# Shaping a nanobody against a Methylobacterium soli DUF6894 protein

The chemical problem at this site was how to cover oily side chains, contributed by both strands and helices, while accommodating the charged and polar groups beside them. The target was a DUF6894 domain-containing protein from Methylobacterium soli, and the binder was a nanobody. No candidate was made or assayed, so all structures and binding effects here are predictions.

Target sequence: MPRYTFTVVFGTEAVEQPFVRSLGDADAAWQAARVMIRELMTATADARLISAAMIVTDAAGEIVFELPFAEVMT

Starting nanobody: DVQLVESGGGSVQAGGSLRLSCAASGRTSDILQVAWFRQAPGKEREFVVAIVLMIGSKSYADSVKGRFTISVDNAKDTVYLQMNSLKPEDTAVYYCAAELLQLDDDDELVYWGLGTQVTVSS

In silico complex, binder last:
Amino acid sequence: MPRYTFTVVFGTEAVEQPFVRSLGDADAAWQAARVMIRELMTATADARLISAAMIVTDAAGEIVFELPFAEVMT
Amino acid sequence: DVQLVESGGGSVQAGGSLRLSCAASGRTSDILQVAWFRQAPGKEREFVVAIVLMIGSKSYADSVKGRFTISVDNAKDTVYLQMNSLKPEDTAVYYCAAELLQLDDDDELVYWGLGTQVTVSS
Repeated sequence: MPRYTFTVVFGTEAVEQPFVRSLGDADAAWQAARVMIRELMTATADARLISAAMIVTDAAGEIVFELPFAEVMT
Repeated sequence: DVQLVESGGGSVQAGGSLRLSCAASGRTSDILQVAWFRQAPGKEREFVVAIVLMIGSKSYADSVKGRFTISVDNAKDTVYLQMNSLKPEDTAVYYCAAELLQLDDDDELVYWGLGTQVTVSS
């Protein structure tokens, strides 16, 4: 299964601990990113998350997509 | 499943320092958040500190702010609690807990270690 890396960025700064998942395809990675964003927004009141984005890369390091936190609504 | 093993507890005089470790194994890539709790004899378990791993956001109980510091070594799947300026009221069993990211419904989302004793004498 393809491996995807999920990284949260605040502007141009990436945080230290990306999540890594093996998922069937990029659509599965997009769905997982949405769940991760919702869980993060529930776990903390960190104001930086309003302007944050999740960048998902493949095993070669190529960007598959970028998903702003603001676009994920409950 | 996630297993958590605490270490680094012991006895120290007031004003001293200890560093606790919480080593995680198993589904460590699923961990959203790690927290330290403590429980003194005859008291309820109380929150000490937490870190949301993916973003490094930290929360401290007021009673430990400025004295305790949480940190992470991702290469070792280990979370540390540096405890400085210890007081007798810090005496307790310290537990680490891991909350997992829920990508699917259901089961146990929170896992606990067995605890490590910290004793601070006057």

Numbering runs sequentially along each chain, without an antibody scheme. Swaps always refer to the binder, and "the parent" means the best design at that point.

In the starting model, binder Met54 in CDR2 lay against target Phe6, Val8, Phe19, Leu40 and Met54. CDR1 supplied a salt bridge from Asp30 to target Arg21, and CDR3 rested on the helix carrying target Val35, Met36 and Glu39.

## L53P, L101V, D105P and L109S

Leu53 in CDR2 grazed target Gln17, and Leu101 in CDR3 covered target Phe19, Met36 and Glu39. Asp105 and Leu109 had no steady partners. Per the model, binding after these swaps moved neither up nor down to any real extent.

Pro53 settled against target Gln17, while the shorter Val101 lost target Glu39. A gain and a loss may have cancelled, and the parent stayed.

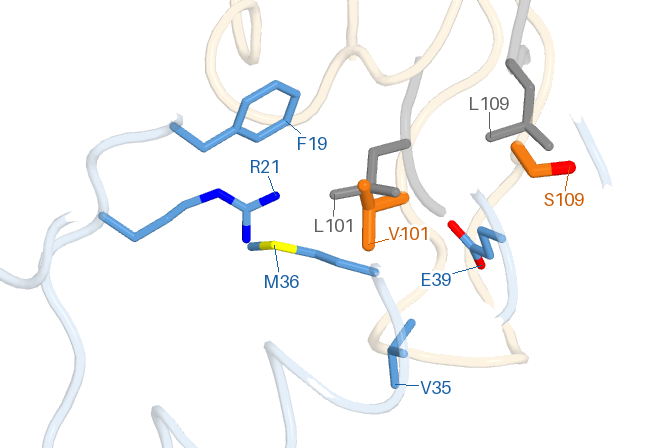
L101V and L109S with target Phe19, Met36 and Glu39, showing old side chains in gray, new ones in orange and target residues in blue. Dashes in these pictures mark polar contacts in a single prediction; the description keeps to bonds found in a majority of the models.

## S29I, L32P and I55R

In CDR1, Ser29 brushed target Phe19 and Leu32 leaned on target Leu40. Ile55 in CDR2 sat among target Val8, Phe10 and Leu49, with a backbone hydrogen bond to target Arg48. These swaps had a large predicted consequence: binding worsened.

No reliable complex emerged. Arginine probably suited that oily patch poorly, though proline could also have distorted CDR1.

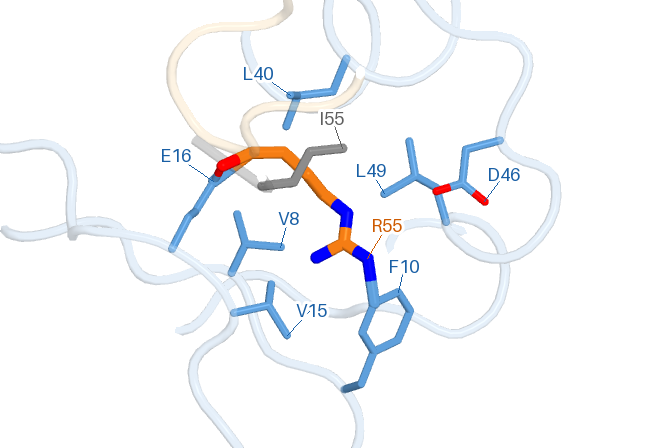
I55R with target Val8, Phe10, Leu40 and Leu49.

## L53W and L101V

Leu53 just reached target Gln17, and Leu101 spanned target Phe19, Met36 and Glu39. The binder bearing both swaps was predicted to engage the target about as tightly as the parent, which was kept.

Trp53 still only skimmed target Gln17, and Val101 retained just target Met36. Binder Ser57 moved its hydrogen bond from target Thr44 to Asp46. Apparently this parent did not depend on leucine's full reach at 101.

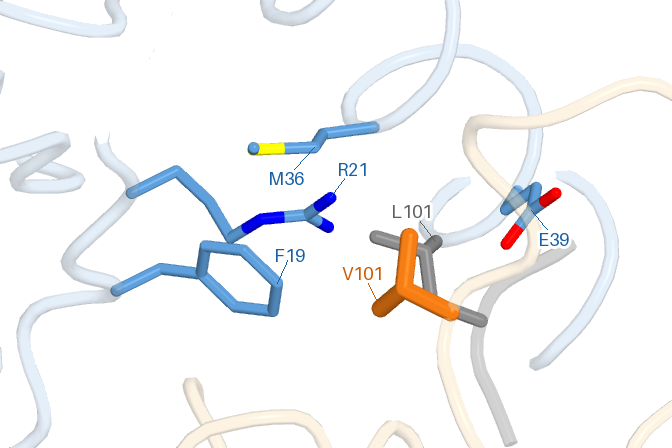
L101V with target Phe19, Arg21, Met36 and Glu39.

## S29E, Q33K and I55V

Ser29 and Gln33 in CDR1 lightly touched target Phe19 and Ala43, respectively, while Ile55 occupied the patch around target Val8. Predicted affinity following these swaps turned out higher, and this candidate became the parent.

Lys33 hydrogen-bonded to the backbone of target Ala43, and Val55 added target Leu40 to isoleucine's contacts. Glu29 stayed peripheral. Binder Val52 gained target Thr44, and binder Ser57 shifted from target Thr44 to Asp46. The smaller valine may have let CDR2 seat better, but the new lysine bond was an equally plausible contributor.

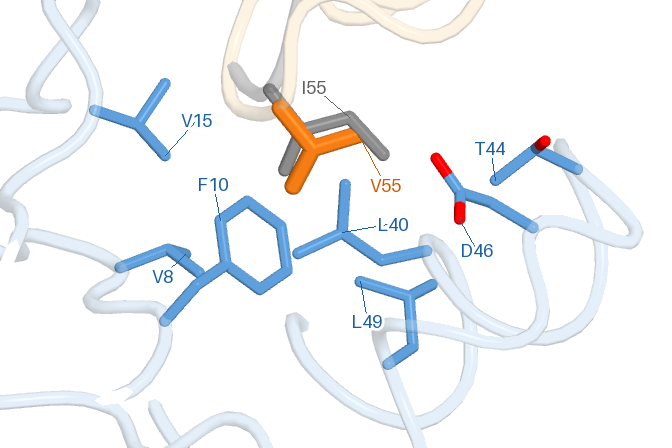
I55V with target Val8, Phe10, Leu40 and Leu49.

## L53P and G56A

Both positions lay in CDR2, where Leu53 skimmed target Val15 and Gln17 and Gly56 skimmed target Val15. Per the model, binding moved sharply upward, making this the new parent.

Pro53 packed against target Gln17. Ala56 met target Val15 and formed a backbone hydrogen bond to target Arg48. Binder Ser57 regained target Thr44, while binder Val55 let go of target Phe10. Proline and alanine both restrict backbone motion, so they may have steadied the loop. L53P had appeared earlier without a net gain, which suggested a role for Ala56 or the pairing.

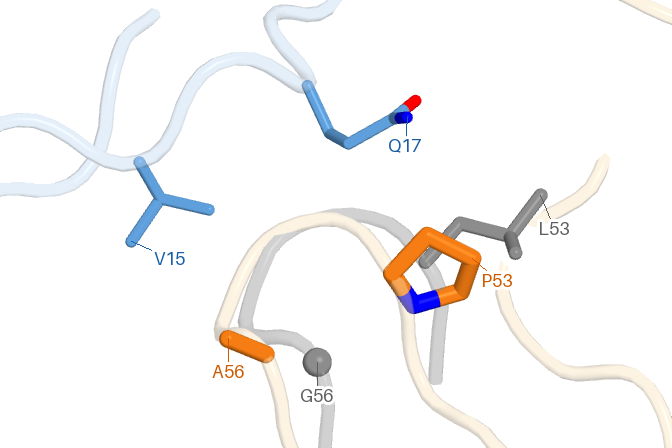
L53P and G56A with target Val15 and Gln17.

## I31L, L32V, S57P and L103R

Ile31 brushed target Phe19, and Leu32 covered target Phe19, Glu39 and Leu40. Ser57 hydrogen-bonded to target Thr44 and Asp46, and Leu103 lay on target Arg21, Ala32, Val35 and Met36. The predicted consequence of these swaps was much weaker binding.

The model found no convincing pose. Proline removed serine's hydroxyl, and Arg103 would have brought a positive charge onto an oily surface beside target Arg21. Either could have hurt.

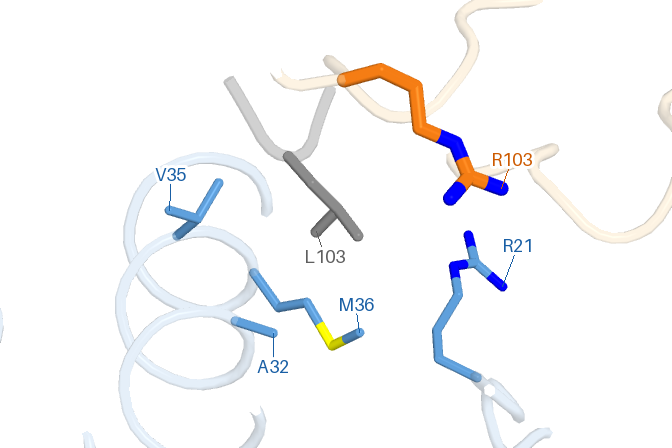
L103R, overlaid on the parent's pose, with target Arg21, Ala32, Val35 and Met36.

## L32Q, K33Y, L101Q and L103I

Leu32 and Leu101 shared target Phe19 and Glu39, Lys33 bonded to the backbone of target Ala43, and Leu103 covered target Val35 and its neighbors. The binder bearing these swaps was predicted to hold the target far less tightly than the parent.

Its placement was too uncertain to assign contacts. Putting two polar amides where leucines had shielded target Phe19 was a plausible cause, as was losing the lysine.

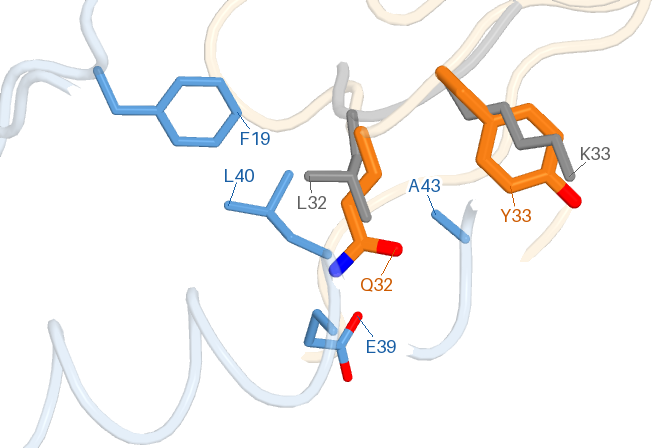
K33Y and L32Q, overlaid on the parent's pose, with target Phe19, Glu39, Leu40 and Ala43.

## E99R and V110H

In CDR3, Glu99 sat near the like charge of target Glu39, and Val110 had no lasting contact. Predicted affinity following these swaps was essentially unchanged, so neither was carried forward from this candidate.

Arg99 formed a salt bridge with target Glu39, and binder Gln102 added a backbone hydrogen bond to the same residue. His110 found no partner. Exposed salt bridges often barely repay the cost of shedding water, which might explain the flat result.

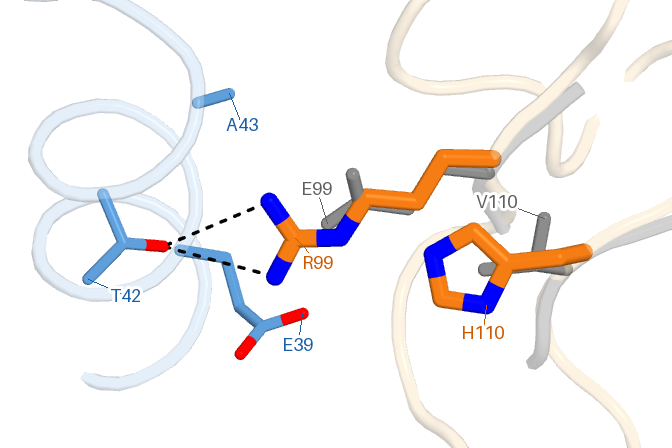
E99R and V110H with target Glu39, Thr42 and Ala43.

## V34T, V55I, A56G and V110D

Val55 rested on target Val8, Leu40 and Leu49, and Ala56 engaged target Val15 and Arg48. Val34 in CDR1 and Val110 made no steady target contacts. Per the model, binding moved steeply downward.

Ile55 added target Phe10 and Thr44, but Gly56 lost alanine's packing and hydrogen bond. Binder Val52 left target Ala43 and Thr44, and binder Ser57 lost its bond to target Asp46. CDR2 seemed to have loosened, although Thr34 or Asp110 could have acted indirectly.

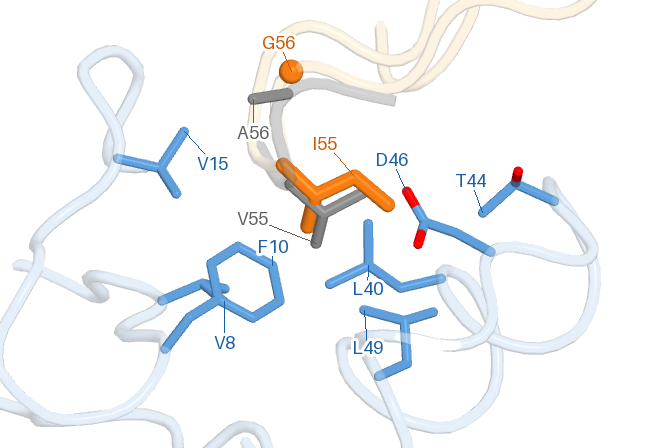
V55I and A56G with target Val8, Phe10, Val15 and Thr44.

## E29T, V52A, A56T and L100F

In CDR2, Val52 packed against target Ala43 and Thr44, and Ala56 engaged target Val15 and Arg48. Glu29 grazed target Phe19 and Arg21, and Leu100 in CDR3 grazed target Glu39. Here the modelled consequence was a large loss of binding.

Ala52 and Thr56 made only glancing contacts, as did Thr29, and Phe100 made no steady ones. Binder Leu101 picked up target Val35. Alanine was probably too short at 52, and branched threonine awkward at 56.

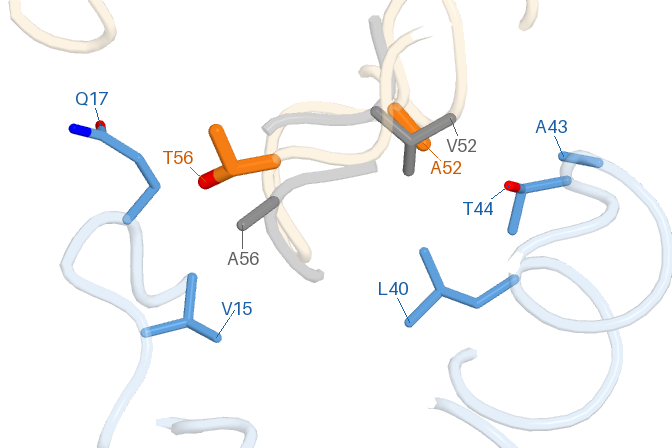
A56T and V52A with target Val15, Gln17, Ala43 and Thr44.

## V55I, L100I and L103F

Val55 sat on target Val8, Leu40 and Leu49, Leu100 skimmed target Glu39, and Leu103 covered target Arg21, Ala32, Val35 and Met36. The binder bearing these swaps was expected to engage much less tightly than the parent.

Ile100 and Phe103 kept their predecessors' partners, and Ile55 added target Phe10. However, binder Val52 lost target Ala43 and Thr44, and binder Ala56 lost target Val15. Similar losses accompanied the previous V55I, hinting that its extra carbon displaced neighbors in this loop, though the swap was never tried alone.

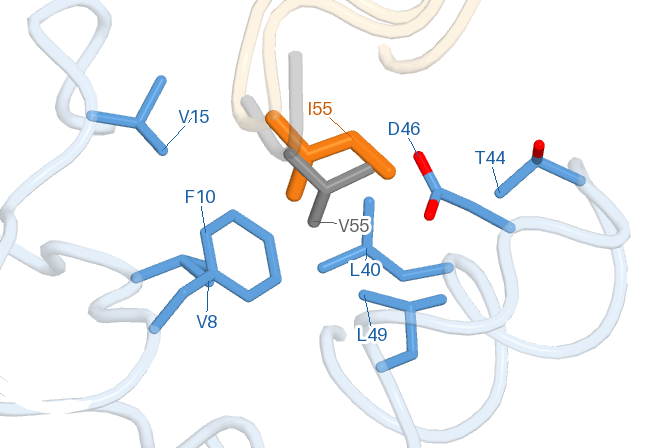
V55I with target Val8, Phe10, Val15, Leu40 and Leu49.

## D30F and V55D

Asp30 formed the salt bridge to target Arg21, and Val55 lay in the hydrophobic patch around target Val8. Computed affinity following these swaps turned out far lower.

No dependable pose remained. The pair removed a charge that had a partner and placed another among oily side chains, and both probably carried a cost.

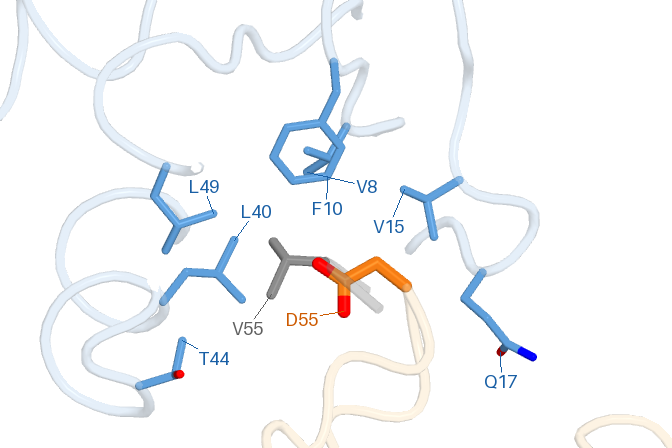
V55D, overlaid on the parent's pose, with target Val8, Phe10, Leu40 and Leu49.

## E29I, D30N, I31K and Q102I

Glu29 and Ile31 brushed target Phe19, Asp30 paired with target Arg21, and Gln102 in CDR3 skimmed target Val35 and Glu39. Per the model, binding dropped a long way.

The complex could not be placed with confidence. CDR1 had lost two negative charges and gained a positive one, which likely made it a poor match for target Arg21.

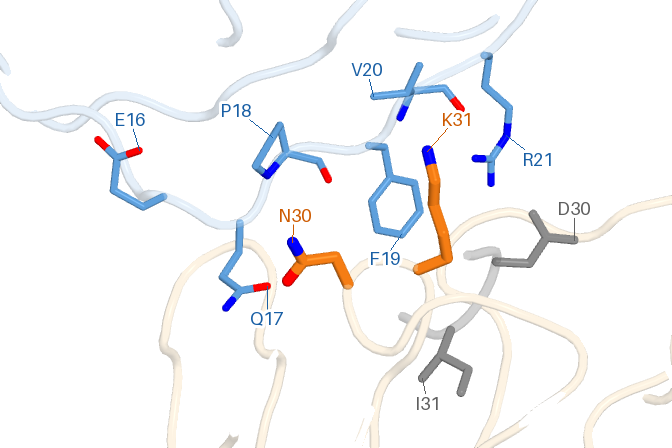
D30N and I31K, overlaid on the parent's pose, with target Gln17, Phe19 and Arg21.

## K58I, E99R, L109R and V110H

Glu99 still faced the like charge of target Glu39. Lys58 in CDR2 and Leu109 and Val110 in CDR3 had no steady partners. The predicted consequence was that binding improved, and this candidate became the parent.

Arg99 bridged to target Glu39, hydrogen-bonded to the side chain and backbone of target Thr42, and packed against target Thr42 and Ala43. Binder Gln102 again bonded to target Glu39. Since E99R with V110H had been neutral, K58I or L109R evidently mattered, perhaps by positioning the arginine. None of the other swapped residues held the target, so the contacts left the mechanism open.

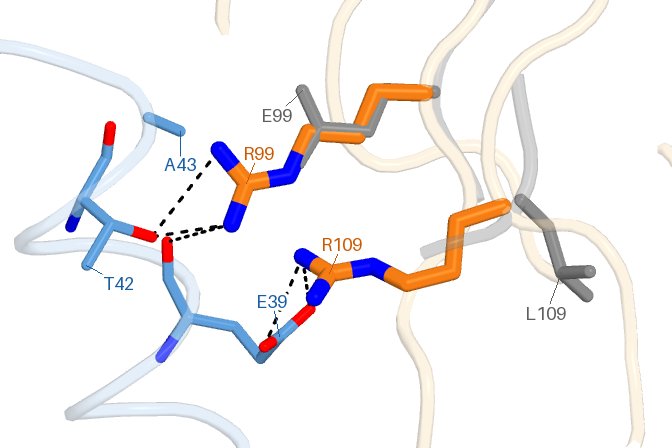
E99R and L109R with target Glu39, Thr42 and Ala43.

## I31T and V55R

Ile31 lightly touched target Phe19, while Val55 nestled against target Val8, Leu40 and Leu49. The binder bearing both swaps was predicted to engage far less tightly than the parent.

As with every charged residue tried at 55, no credible pose emerged. The cost of burying a charge was the likeliest reason, though Thr31 could have contributed.

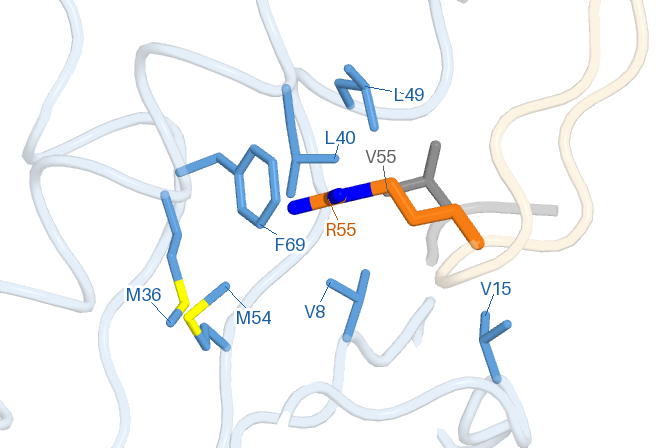
V55R, overlaid on the parent's pose, with target Val8, Leu40, Leu49 and Phe69.

## I31F, P53T, R99H and L101M

Ile31 brushed target Phe19, and Pro53 packed on target Gln17. Arg99 held target Glu39, Thr42 and Ala43, and Leu101 covered target Phe19, Met36 and Glu39. Predicted affinity following these swaps was much lower.

Phe31 and Met101 kept the old contacts, but His99 lost them all and Thr53 only grazed target Gln17. Binder Ala56 lost target Val15 and Arg48, despite some new packing elsewhere. Histidine, shorter and mostly neutral, probably could not stand in for arginine, and removing proline may have relaxed CDR2.

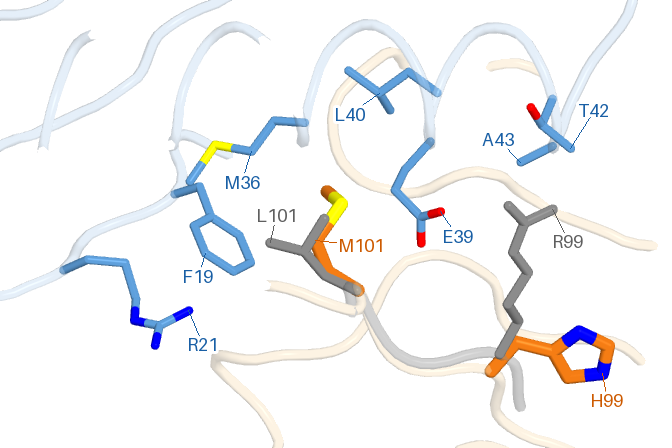
L101M and R99H with target Phe19, Met36, Glu39 and Thr42.

## What the predictions favored

The best design carried S29E, Q33K, L53P, I55V, G56A, K58I, E99R, L109R and V110H. It had a confidently modelled interface and was predicted to bind far better than the starting nanobody.

Final sequence: DVQLVESGGGSVQAGGSLRLSCAASGRTEDILKVAWFRQAPGKEREFVVAIVPMVASISYADSVKGRFTISVDNAKDTVYLQMNSLKPEDTAVYYCAARLLQLDDDDERHYWGLGTQVTVSS

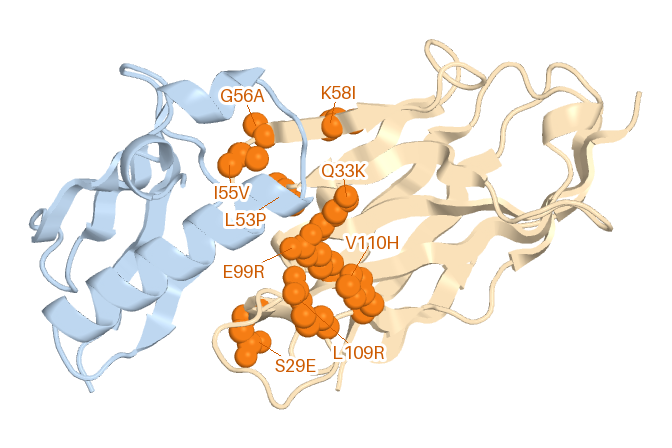
The final complex, with the target in pale blue, the binder in pale orange and side chains that differ from the start as orange spheres.

The predictions favored a compact, restrained CDR2 on the target's hydrophobic patch. Binder Met54, never varied, covered target Phe6, Val8, Phe19 and Leu40. Around it sat Val52, Pro53, a modest hydrophobe at 55 (preferably valine) and Ala56, with Ser57 offering a hydroxyl to target Thr44. Binder leucines at 32, 101 and 103 covered the adjoining oily surface, although valine was tolerated at 101 in the starting design.

At the rim, the favored binder residues were Asp30 against target Arg21, Lys33 against the backbone of target Ala43, and Arg99 against target Glu39 and Thr42. That arginine came with a predicted gain only when Ile58 and Arg109 were also present.

Because swaps came in groups, individual blame remained an inference. Still, the predictions argued against charge at binder position 55, polar replacements for the contacting leucines, loss of the acid at 30, and glycine or threonine at 56.